The target is the DUF7344 domain-containing protein from Halopelagius longus.

Target sequence: MKETEAFRVLGSADRQILLHELVRADEGMAEEELARRVAARRHRTSPDSLGEEDIERAHIRLAHFHFPLLRDLRIIEQNEDEVCLTESERRDQLLEAAAELDEWPYALPYSSRPRGSE

Starting nanobody, numbered sequentially along the chain: QVQLVESGGGLVQAGDSLRLSCAASGRMLFIFQMGWFRQAPGKERERVASIRVRKGKTDYADSVKGRFTISRDNAKRTLYLQMNTLKPEDTAVYYCAAGFFGWPVYWGQGTQVTVSS

Modelled complex:
Amino acid sequence: MKETEAFRVLGSADRQILLHELVRADEGMAEEELARRVAARRHRTSPDSLGEEDIERAHIRLAHFHFPLLRDLRIIEQNEDEVCLTESERRDQLLEAAAELDEWPYALPYSSRPRGSE
Amino acid sequence: QVQLVESGGGLVQAGDSLRLSCAASGRMLFIFQMGWFRQAPGKERERVASIRVRKGKTDYADSVKGRFTISRDNAKRTLYLQMNTLKPEDTAVYYCAAGFFGWPVYWGQGTQVTVSS
Repeated sequence: MKETEAFRVLGSADRQILLHELVRADEGMAEEELARRVAARRHRTSPDSLGEEDIERAHIRLAHFHFPLLRDLRIIEQNEDEVCLTESERRDQLLEAAAELDEWPYALPYSSRPRGSE
Repeated sequence: QVQLVESGGGLVQAGDSLRLSCAASGRMLFIFQMGWFRQAPGKERERVASIRVRKGKTDYADSVKGRFTISRDNAKRTLYLQMNTLKPEDTAVYYCAAGFFGWPVYWGQGTQVTVSS
């Protein structure tokens, strides 16, 4: 994957979040659950505080904009309601480029409790 | 699916040193950054130190720079935090973290460090 393509993919907060969630999930994730997690992160709130409209708006953005782009680049595959990362050099190059772009934040306000208790 | 287990915490006096360890297991394929965070009671979890897995570049919070050193074993499964010249304000639960960009993907359960005056 060319560096220019990686920058385009990583230039969207929605796409950064969805890639993070798919790496964490490892084996894929239902589209609705992915939309819920993207919405939660974008609204800087817990998933339990989301309204159905926020989840639906995120799902529309994923389905109409992000999934087609990532599918065309062969970064994701979709099967029924499931989305997963492809096993490919393109995926690996994208995730490596992503690791070069950001430092982890100094503070994590949405993690007031240890992750192991959640 | 990565599991992280911290060890090496304890009660020490101001000025003492401690070394924290974090044993990592599972599929390490997407781990491009590792680090340590800490959380004192009533405060947000904060980044202490991080290391880029492939390039080895390190970064430190200003409050620990010069006193703490992050490192990784060449066997690639253990992360360390050497904490020198400990102060009471370093008292916290310390968490090992791993992932790639944006924010950590995996967290340990934490190890308590208590520094008495």

All structures and shifts in binding here are computed, and none has been confirmed by measurement.

## Round 1

In the binder's CDR3, Phe100 rests on the target's His20, Val23 and Leu95, and Phe101 on its Gln16 and Ala98. What do Phe100→Tyr and Phe101→Leu do to the interaction?

Prediction: They loosen it. The variant cannot be placed reliably, so its contacts are unknown. A hydroxyl may suit this largely nonpolar patch poorly, or leucine may underfill the ring's space.

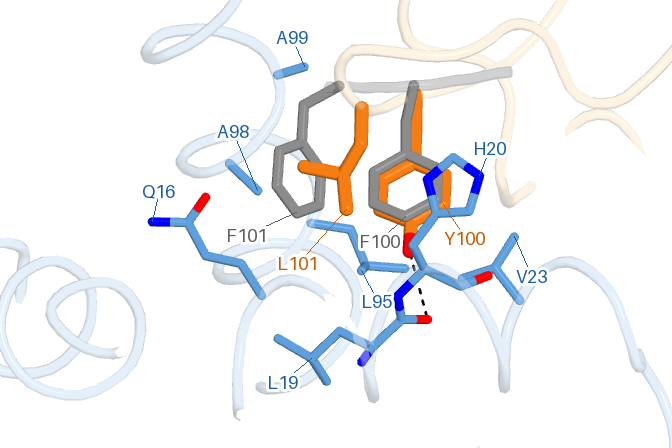
Phe100→Tyr and Phe101→Leu near the target's His20, Val23 and Ala98, with old side chains gray, new ones orange and target residues blue. Dashes in these pictures mark polar contacts in a single prediction; the description keeps to bonds found in a majority of the models.

## Round 2

CDR3's Pro104 lies against the target's Trp104. Is Pro104→Ile, together with Phe101→Gln beside the target's Gln16 and Ala98, an improvement or a regression?

Prediction: A regression, with no dependable pose. Glutamine gives up aromatic packing and isoleucine relaxes proline's hold on the loop; either could be responsible.

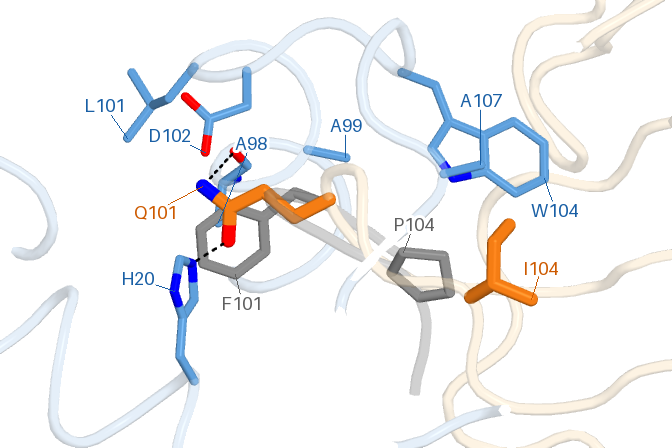
Phe101→Gln and Pro104→Ile with the target's His20, Ala98 and Trp104.

## Round 3

Arg27 in CDR1 forms a salt bridge with the target's Asp26, and Phe100 touches its His20, Val23 and Leu95. Do Arg27→Asn and Phe100→Leu tighten or loosen the complex?

Prediction: They tighten it, and this variant becomes the current lead. Asn27 makes no lasting contact. Leu100 keeps the target's His20 and Val23, and its backbone hydrogen-bonds to the target's Trp104. The binder's Gln1, Phe30 and Trp103 newly reach the target's Arg24, Leu85 and Gln16, respectively. Leucine may let the loop settle better, though neither change is tested alone.

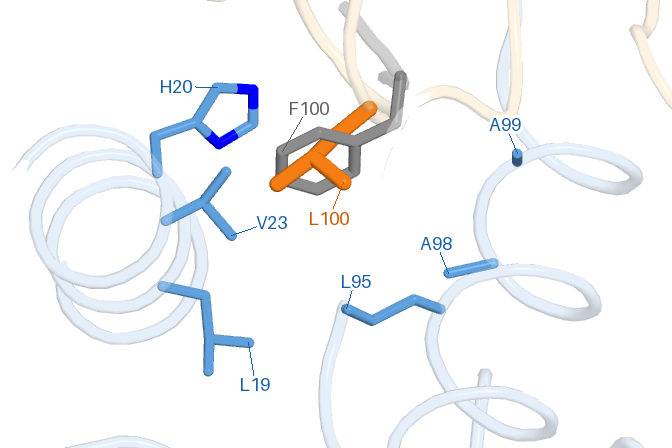
Phe100→Leu with the target's His20, Val23 and Leu95.

## Round 4

Neither Asn27 nor CDR2's Val53 steadily touches the target. Do Asn27→Arg and Val53→Thr compromise binding?

Prediction: Yes, binding is compromised. Arg27 regains its salt bridge with the target's Asp26, and Thr53 makes no lasting contact. The binder's Arg52, Arg54 and Val105 lose packing on the target's Glu100, Glu96 and Val23, respectively. The bridge apparently fails to offset these losses.

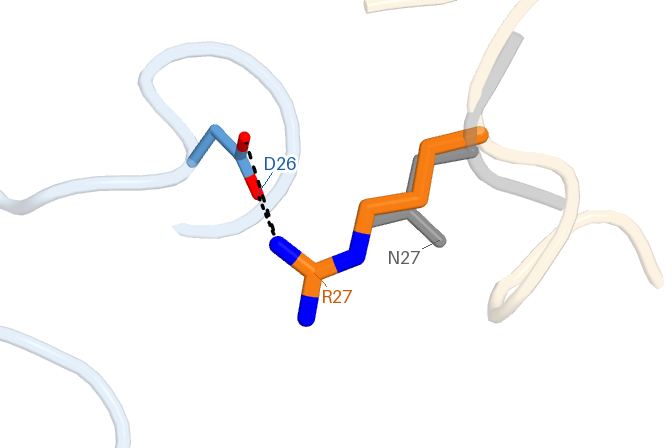
Asn27→Arg with the target's Asp26.

## Round 5

In the current lead, Phe101 nestles among the target's Leu10, Gln16, Leu19, His20 and Ala98. CDR3's Val105 touches the target's His20, Val23 and Arg24. Do Phe101→Tyr and Val105→Tyr make a weaker or stronger partner?

Prediction: Much weaker, it appears, with no trustworthy placement. The pocket may have no room for a hydroxyl at 101, or tyrosine may crowd the helix at 105.

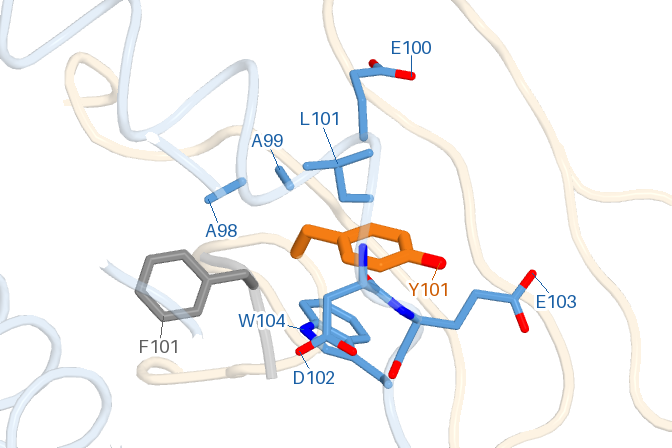
Phe101→Tyr, overlaid on the earlier design's pose, with the target's Ala98, Asp102 and Trp104.

## Round 6

In CDR1, Leu29 grazes the target's Arg91 and Asp92, while Gln33 leans on its Trp104. Do Leu29→Phe and Gln33→Ala cost any binding?

Prediction: Yes, a great deal, and the pose becomes uncertain. Alanine probably leaves the tryptophan less covered, though the added bulk at 29 could also matter.

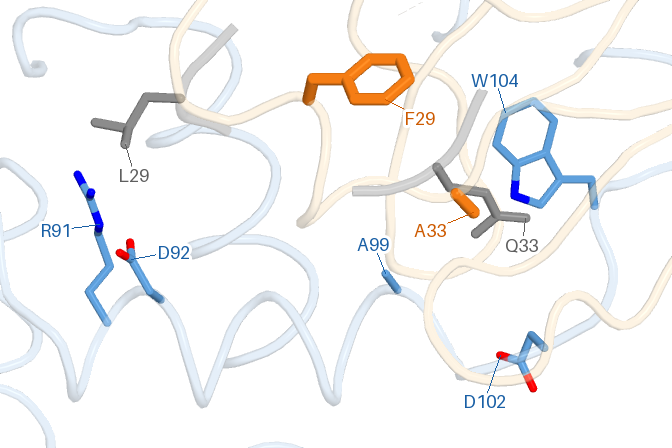
Gln33→Ala and Leu29→Phe with the target's Arg91, Asp92 and Trp104.

## Round 7

CDR3's Trp103 spreads across the target's Gln16, Ile17, His20 and Arg41, next to Phe101 in its pocket. What do Phe101→Tyr and Trp103→Gly do to the interaction?

Prediction: They loosen it sharply, and no clear binding mode emerges. Glycine removes a broad packing surface, which probably compounds any strain from the tyrosine.

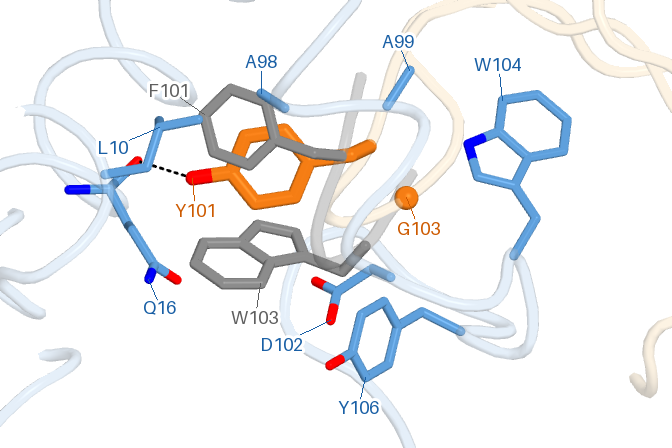
Phe101→Tyr and Trp103→Gly with the target's Leu10, Gln16 and Ala98.

## Round 8

CDR2's Lys55 lies along the target's Glu100, and Leu100 against its His20 and Val23. Are Lys55→Gly and Leu100→Val an improvement or a regression?

Prediction: A large regression, without a reliable pose. Glycine removes a positive charge beside an acidic residue, and valine may be too short to reach the helix.

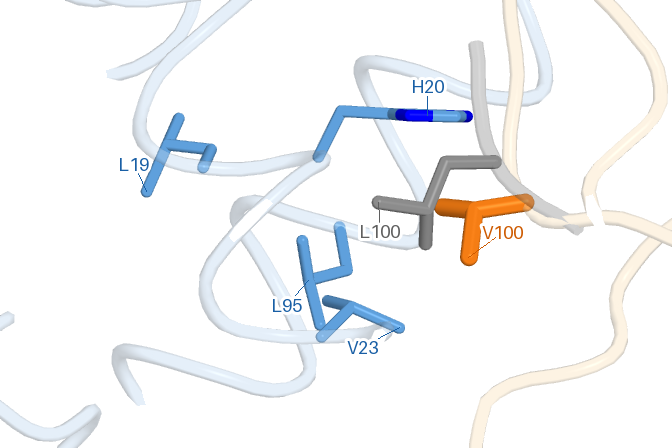
Leu100→Val with the target's Leu19, His20 and Val23.

## Round 9

CDR2's Arg54 forms a salt bridge with the target's Glu96, and Trp103 covers the area around its Ile17 and His20. Do Arg54→Lys and Trp103→Ile tighten or loosen the complex?

Prediction: They loosen it greatly, leaving the geometry unresolved. Lysine retains the charge, so losing the flat indole ring is the likelier cause.

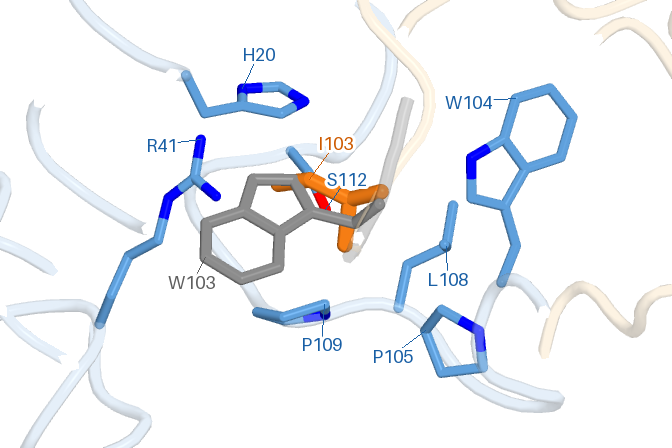
Trp103→Ile with the target's His20, Arg41 and Trp104.

## Round 10

CDR1's Phe32 sits on the target's Asp92, Leu95, Glu96 and Ala99, and Lys55 on its Glu100. Do Phe32→Leu and Lys55→Arg compromise binding?

Prediction: Yes, severely, and the binder finds no settled position. Leucine may cover this helix less well than a ring, although the bulkier arginine could contribute.

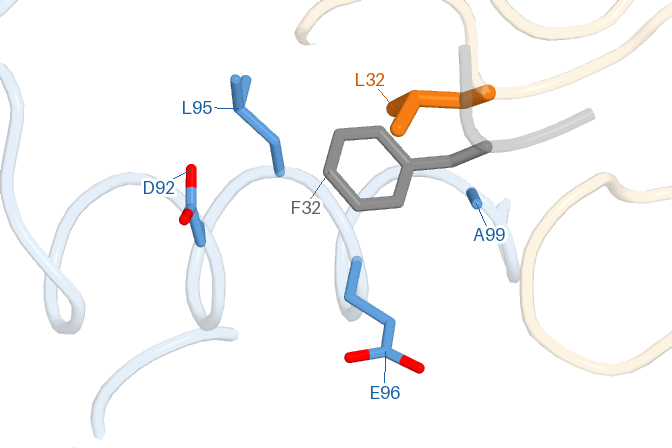
Phe32→Leu with the target's Asp92, Leu95, Glu96 and Ala99.

## Round 11

Gln33 contacts the target's Trp104, and the binder's Trp103 contacts the target's Gln16, Ile17, His20 and Arg41. Do Gln33→Trp and Trp103→Phe make a weaker or stronger partner?

Prediction: Far weaker, it appears, with the placement in doubt. Tryptophan may overfill position 33, or phenylalanine may cover too little at 103.

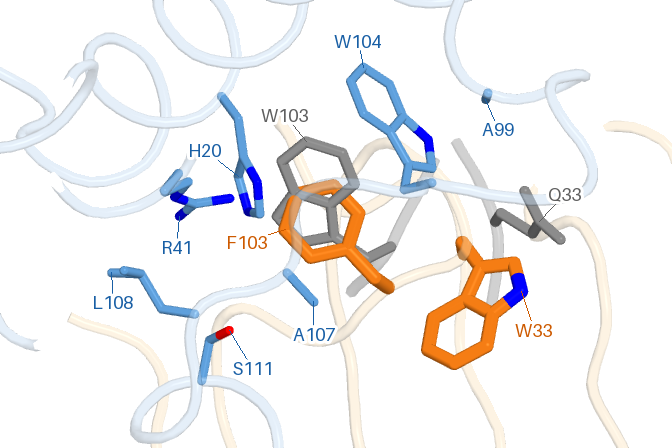
Trp103→Phe and Gln33→Trp with the target's His20, Arg41 and Trp104.

## Round 12

Beside the pocket-filling Phe101, the backbone of Gly102 hydrogen-bonds to the target's Asp102. Do Phe101→Lys and Gly102→His cost any binding?

Prediction: Yes, heavily, and no convincing pose results. Burying a charge among leucines is generally expensive, and the loop may need glycine's flexibility.

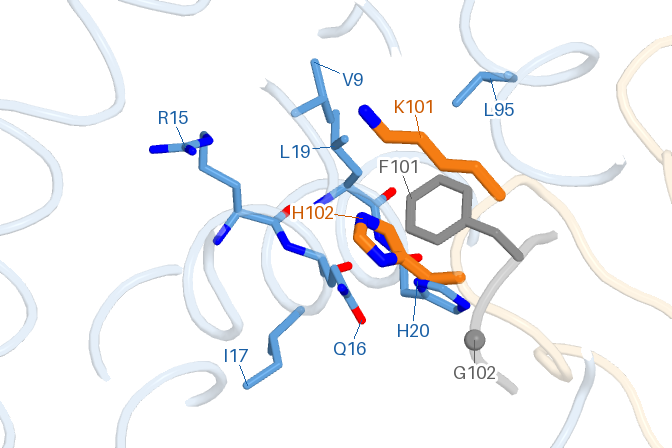
Phe101→Lys and Gly102→His, overlaid on the earlier design's pose, with the target's Gln16, Leu19 and His20.

## Round 13

CDR2's Ser50 only brushes the target's Trp104, while Arg54 pairs with its Glu96. What do Ser50→Glu and Arg54→Pro do to the interaction?

Prediction: Nothing notable; it holds, and the current lead stays. Glu50 meets the target's Glu103 and Trp104, hydrogen-bonding to the latter's backbone. Pro54 still touches Glu96, without the salt bridge. The binder's Gln33 and Phe101 gain the target's Ala99 and Leu95, respectively, while Val105 loses Val23. Gains and losses may cancel.

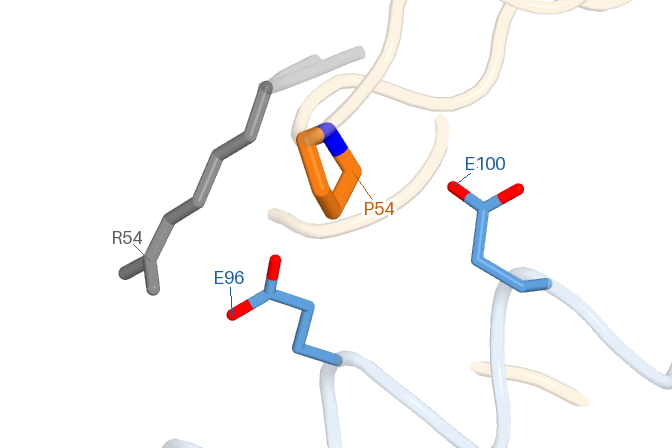
Arg54→Pro with the target's Glu96 and Glu100.

## Round 14

Phe101 occupies the pocket by the target's Leu10 and Leu19, and Gly102 bonds to its Asp102. Are Phe101→Tyr and Gly102→Asp an improvement or a regression?

Prediction: A large regression, with no credible placement. Besides the pocket's extra hydroxyl, the new aspartate may be repelled by the target's Asp102.

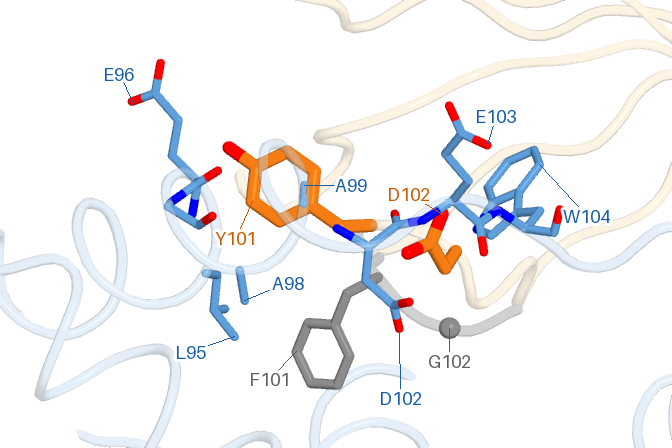
Phe101→Tyr and Gly102→Asp, overlaid on the earlier design's pose, with the target's Ala98, Asp102 and Glu103.

## Round 15

In CDR1, Leu29 lightly touches the target's Arg91 and Asp92, and Gly35 just reaches its Trp104. Do Leu29→Lys and Gly35→Ser tighten or loosen the complex?

Prediction: They loosen it considerably, and the pose is unclear. Such faint contacts do not explain the loss, though a side chain at 35 might crowd the tryptophan.

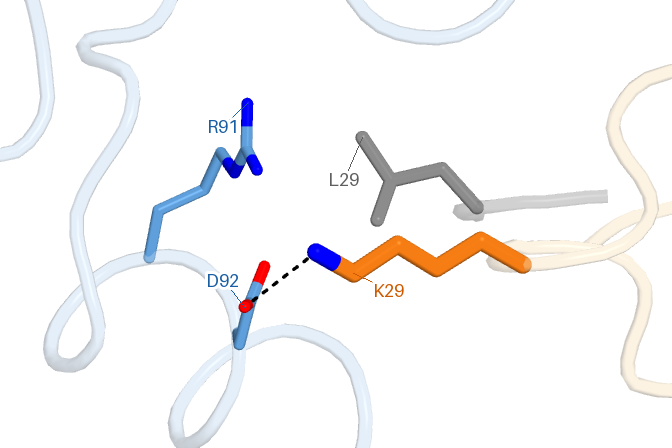
Leu29→Lys with the target's Arg91 and Asp92.

## Round 16

Gly102 bonds to the target's Asp102, and Val105 fits against its His20, Val23 and Arg24. Do Gly102→Asp and Val105→Glu compromise binding?

Prediction: Yes, badly, with no dependable structure. Glutamate could in principle pair with Arg24, but lost nonpolar packing or a side chain at 102 may outweigh that.

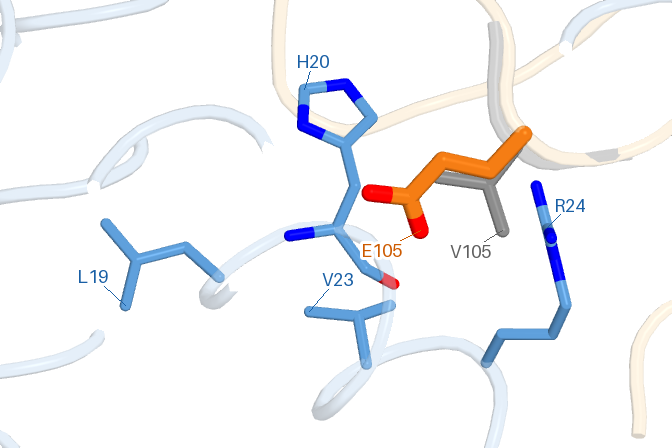
Val105→Glu, overlaid on the earlier design's pose, with the target's His20, Val23 and Arg24.

## Round 17

Gly35 skims the target's Trp104, and Val105 meets its His20, Val23 and Arg24. Do Gly35→Leu and Val105→Ile make a weaker or stronger partner?

Prediction: Much weaker, it appears, and the arrangement is uncertain. Isoleucine adds only one carbon, so crowding at 35 seems likelier, consistent with round 15.

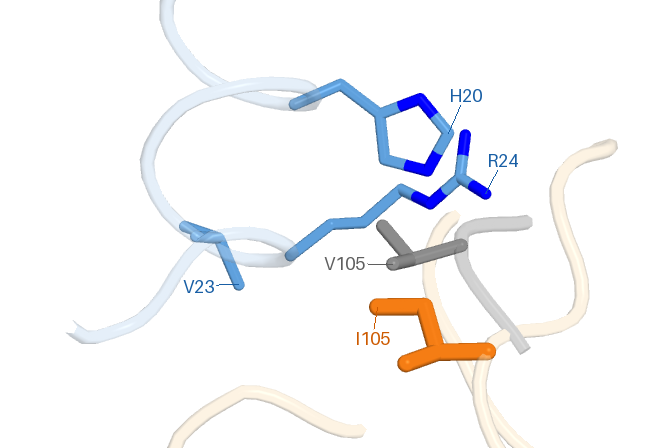
Val105→Ile with the target's His20, Val23 and Arg24.

## Round 18

CDR2's Arg52 hydrogen-bonds to the backbone of the target's Ala99 and Asp102 and lies against its Glu100. Val53 has no steady contact. Do Arg52→Leu and Val53→Thr cost any binding?

Prediction: No, they gain a great deal, and this variant becomes the current lead. Leu52 presses against the target's Ala99 and Glu100, while Thr53 makes no lasting contact. The binder's Arg54 switches its salt bridge from the target's Glu96 to Asp92, approaching the like-charged Arg91, and Phe30 trades the target's Leu95 for Glu87. Compact nonpolar packing at 52 probably explains the gain, since Thr53 also appeared in round 4's weaker variant, but neither change is isolated.

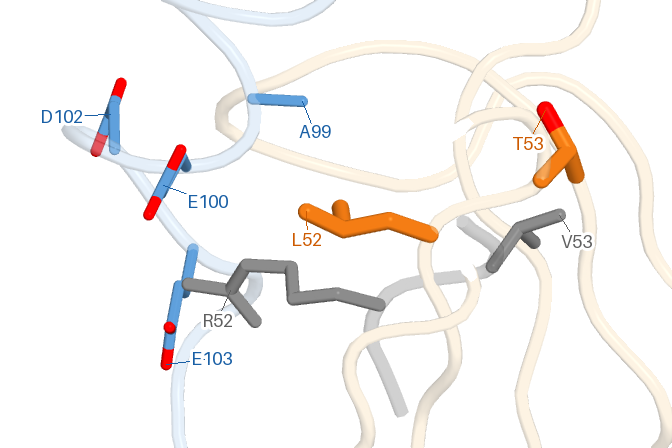
Arg52→Leu and Val53→Thr with the target's Ala99, Glu100 and Asp102.

## What the target wants

The best design overall comes from round 18 and carries Arg27→Asn, Arg52→Leu, Val53→Thr and Phe100→Leu. It is predicted to bind far better than the starting nanobody, with a confidently modelled interface.

Final sequence: QVQLVESGGGLVQAGDSLRLSCAASGNMLFIFQMGWFRQAPGKERERVASILTRKGKTDYADSVKGRFTISRDNAKRTLYLQMNTLKPEDTAVYYCAAGLFGWPVYWGQGTQVTVSS

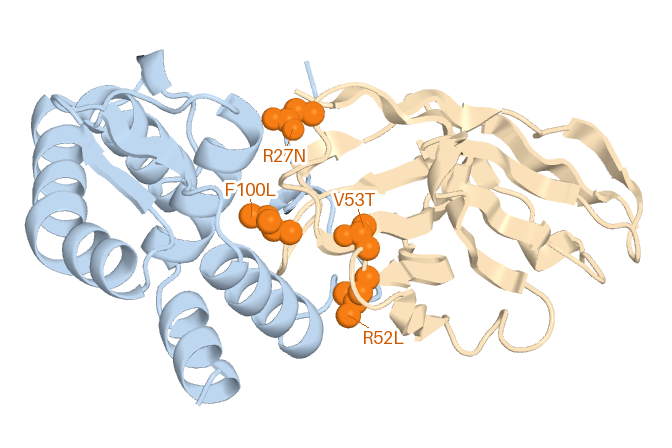
The final complex, with the target pale blue, the binder pale orange and side chains that differ from the start as orange spheres.

The predictions favor a largely nonpolar CDR3 against the target's helix around His20: leucine at 100, phenylalanine at 101 in the pocket by the target's Leu10, Leu19 and Ala98, tryptophan at 103 and valine at 105, with Gly102 and Pro104 probably shaping the loop. The binder's Gln33, Phe37 and Pro104 pack around the target's Trp104, as does Arg47, which also pairs with the target's Glu103. Along the target's helix from Asp92 to Glu100, the predictions favor Phe32 and Leu52 for packing, with Lys55 and Lys57 facing the acidic end.

Salt bridges alone do not guarantee a predicted gain: the one from position 27 accompanies weaker designs, and the one from 54 can be traded away. The predictions argue against replacing Phe101, shrinking Trp103 or Phe32, and adding side chains at Gly35 or Gly102. Because every change came paired with another, these preferences remain inferences.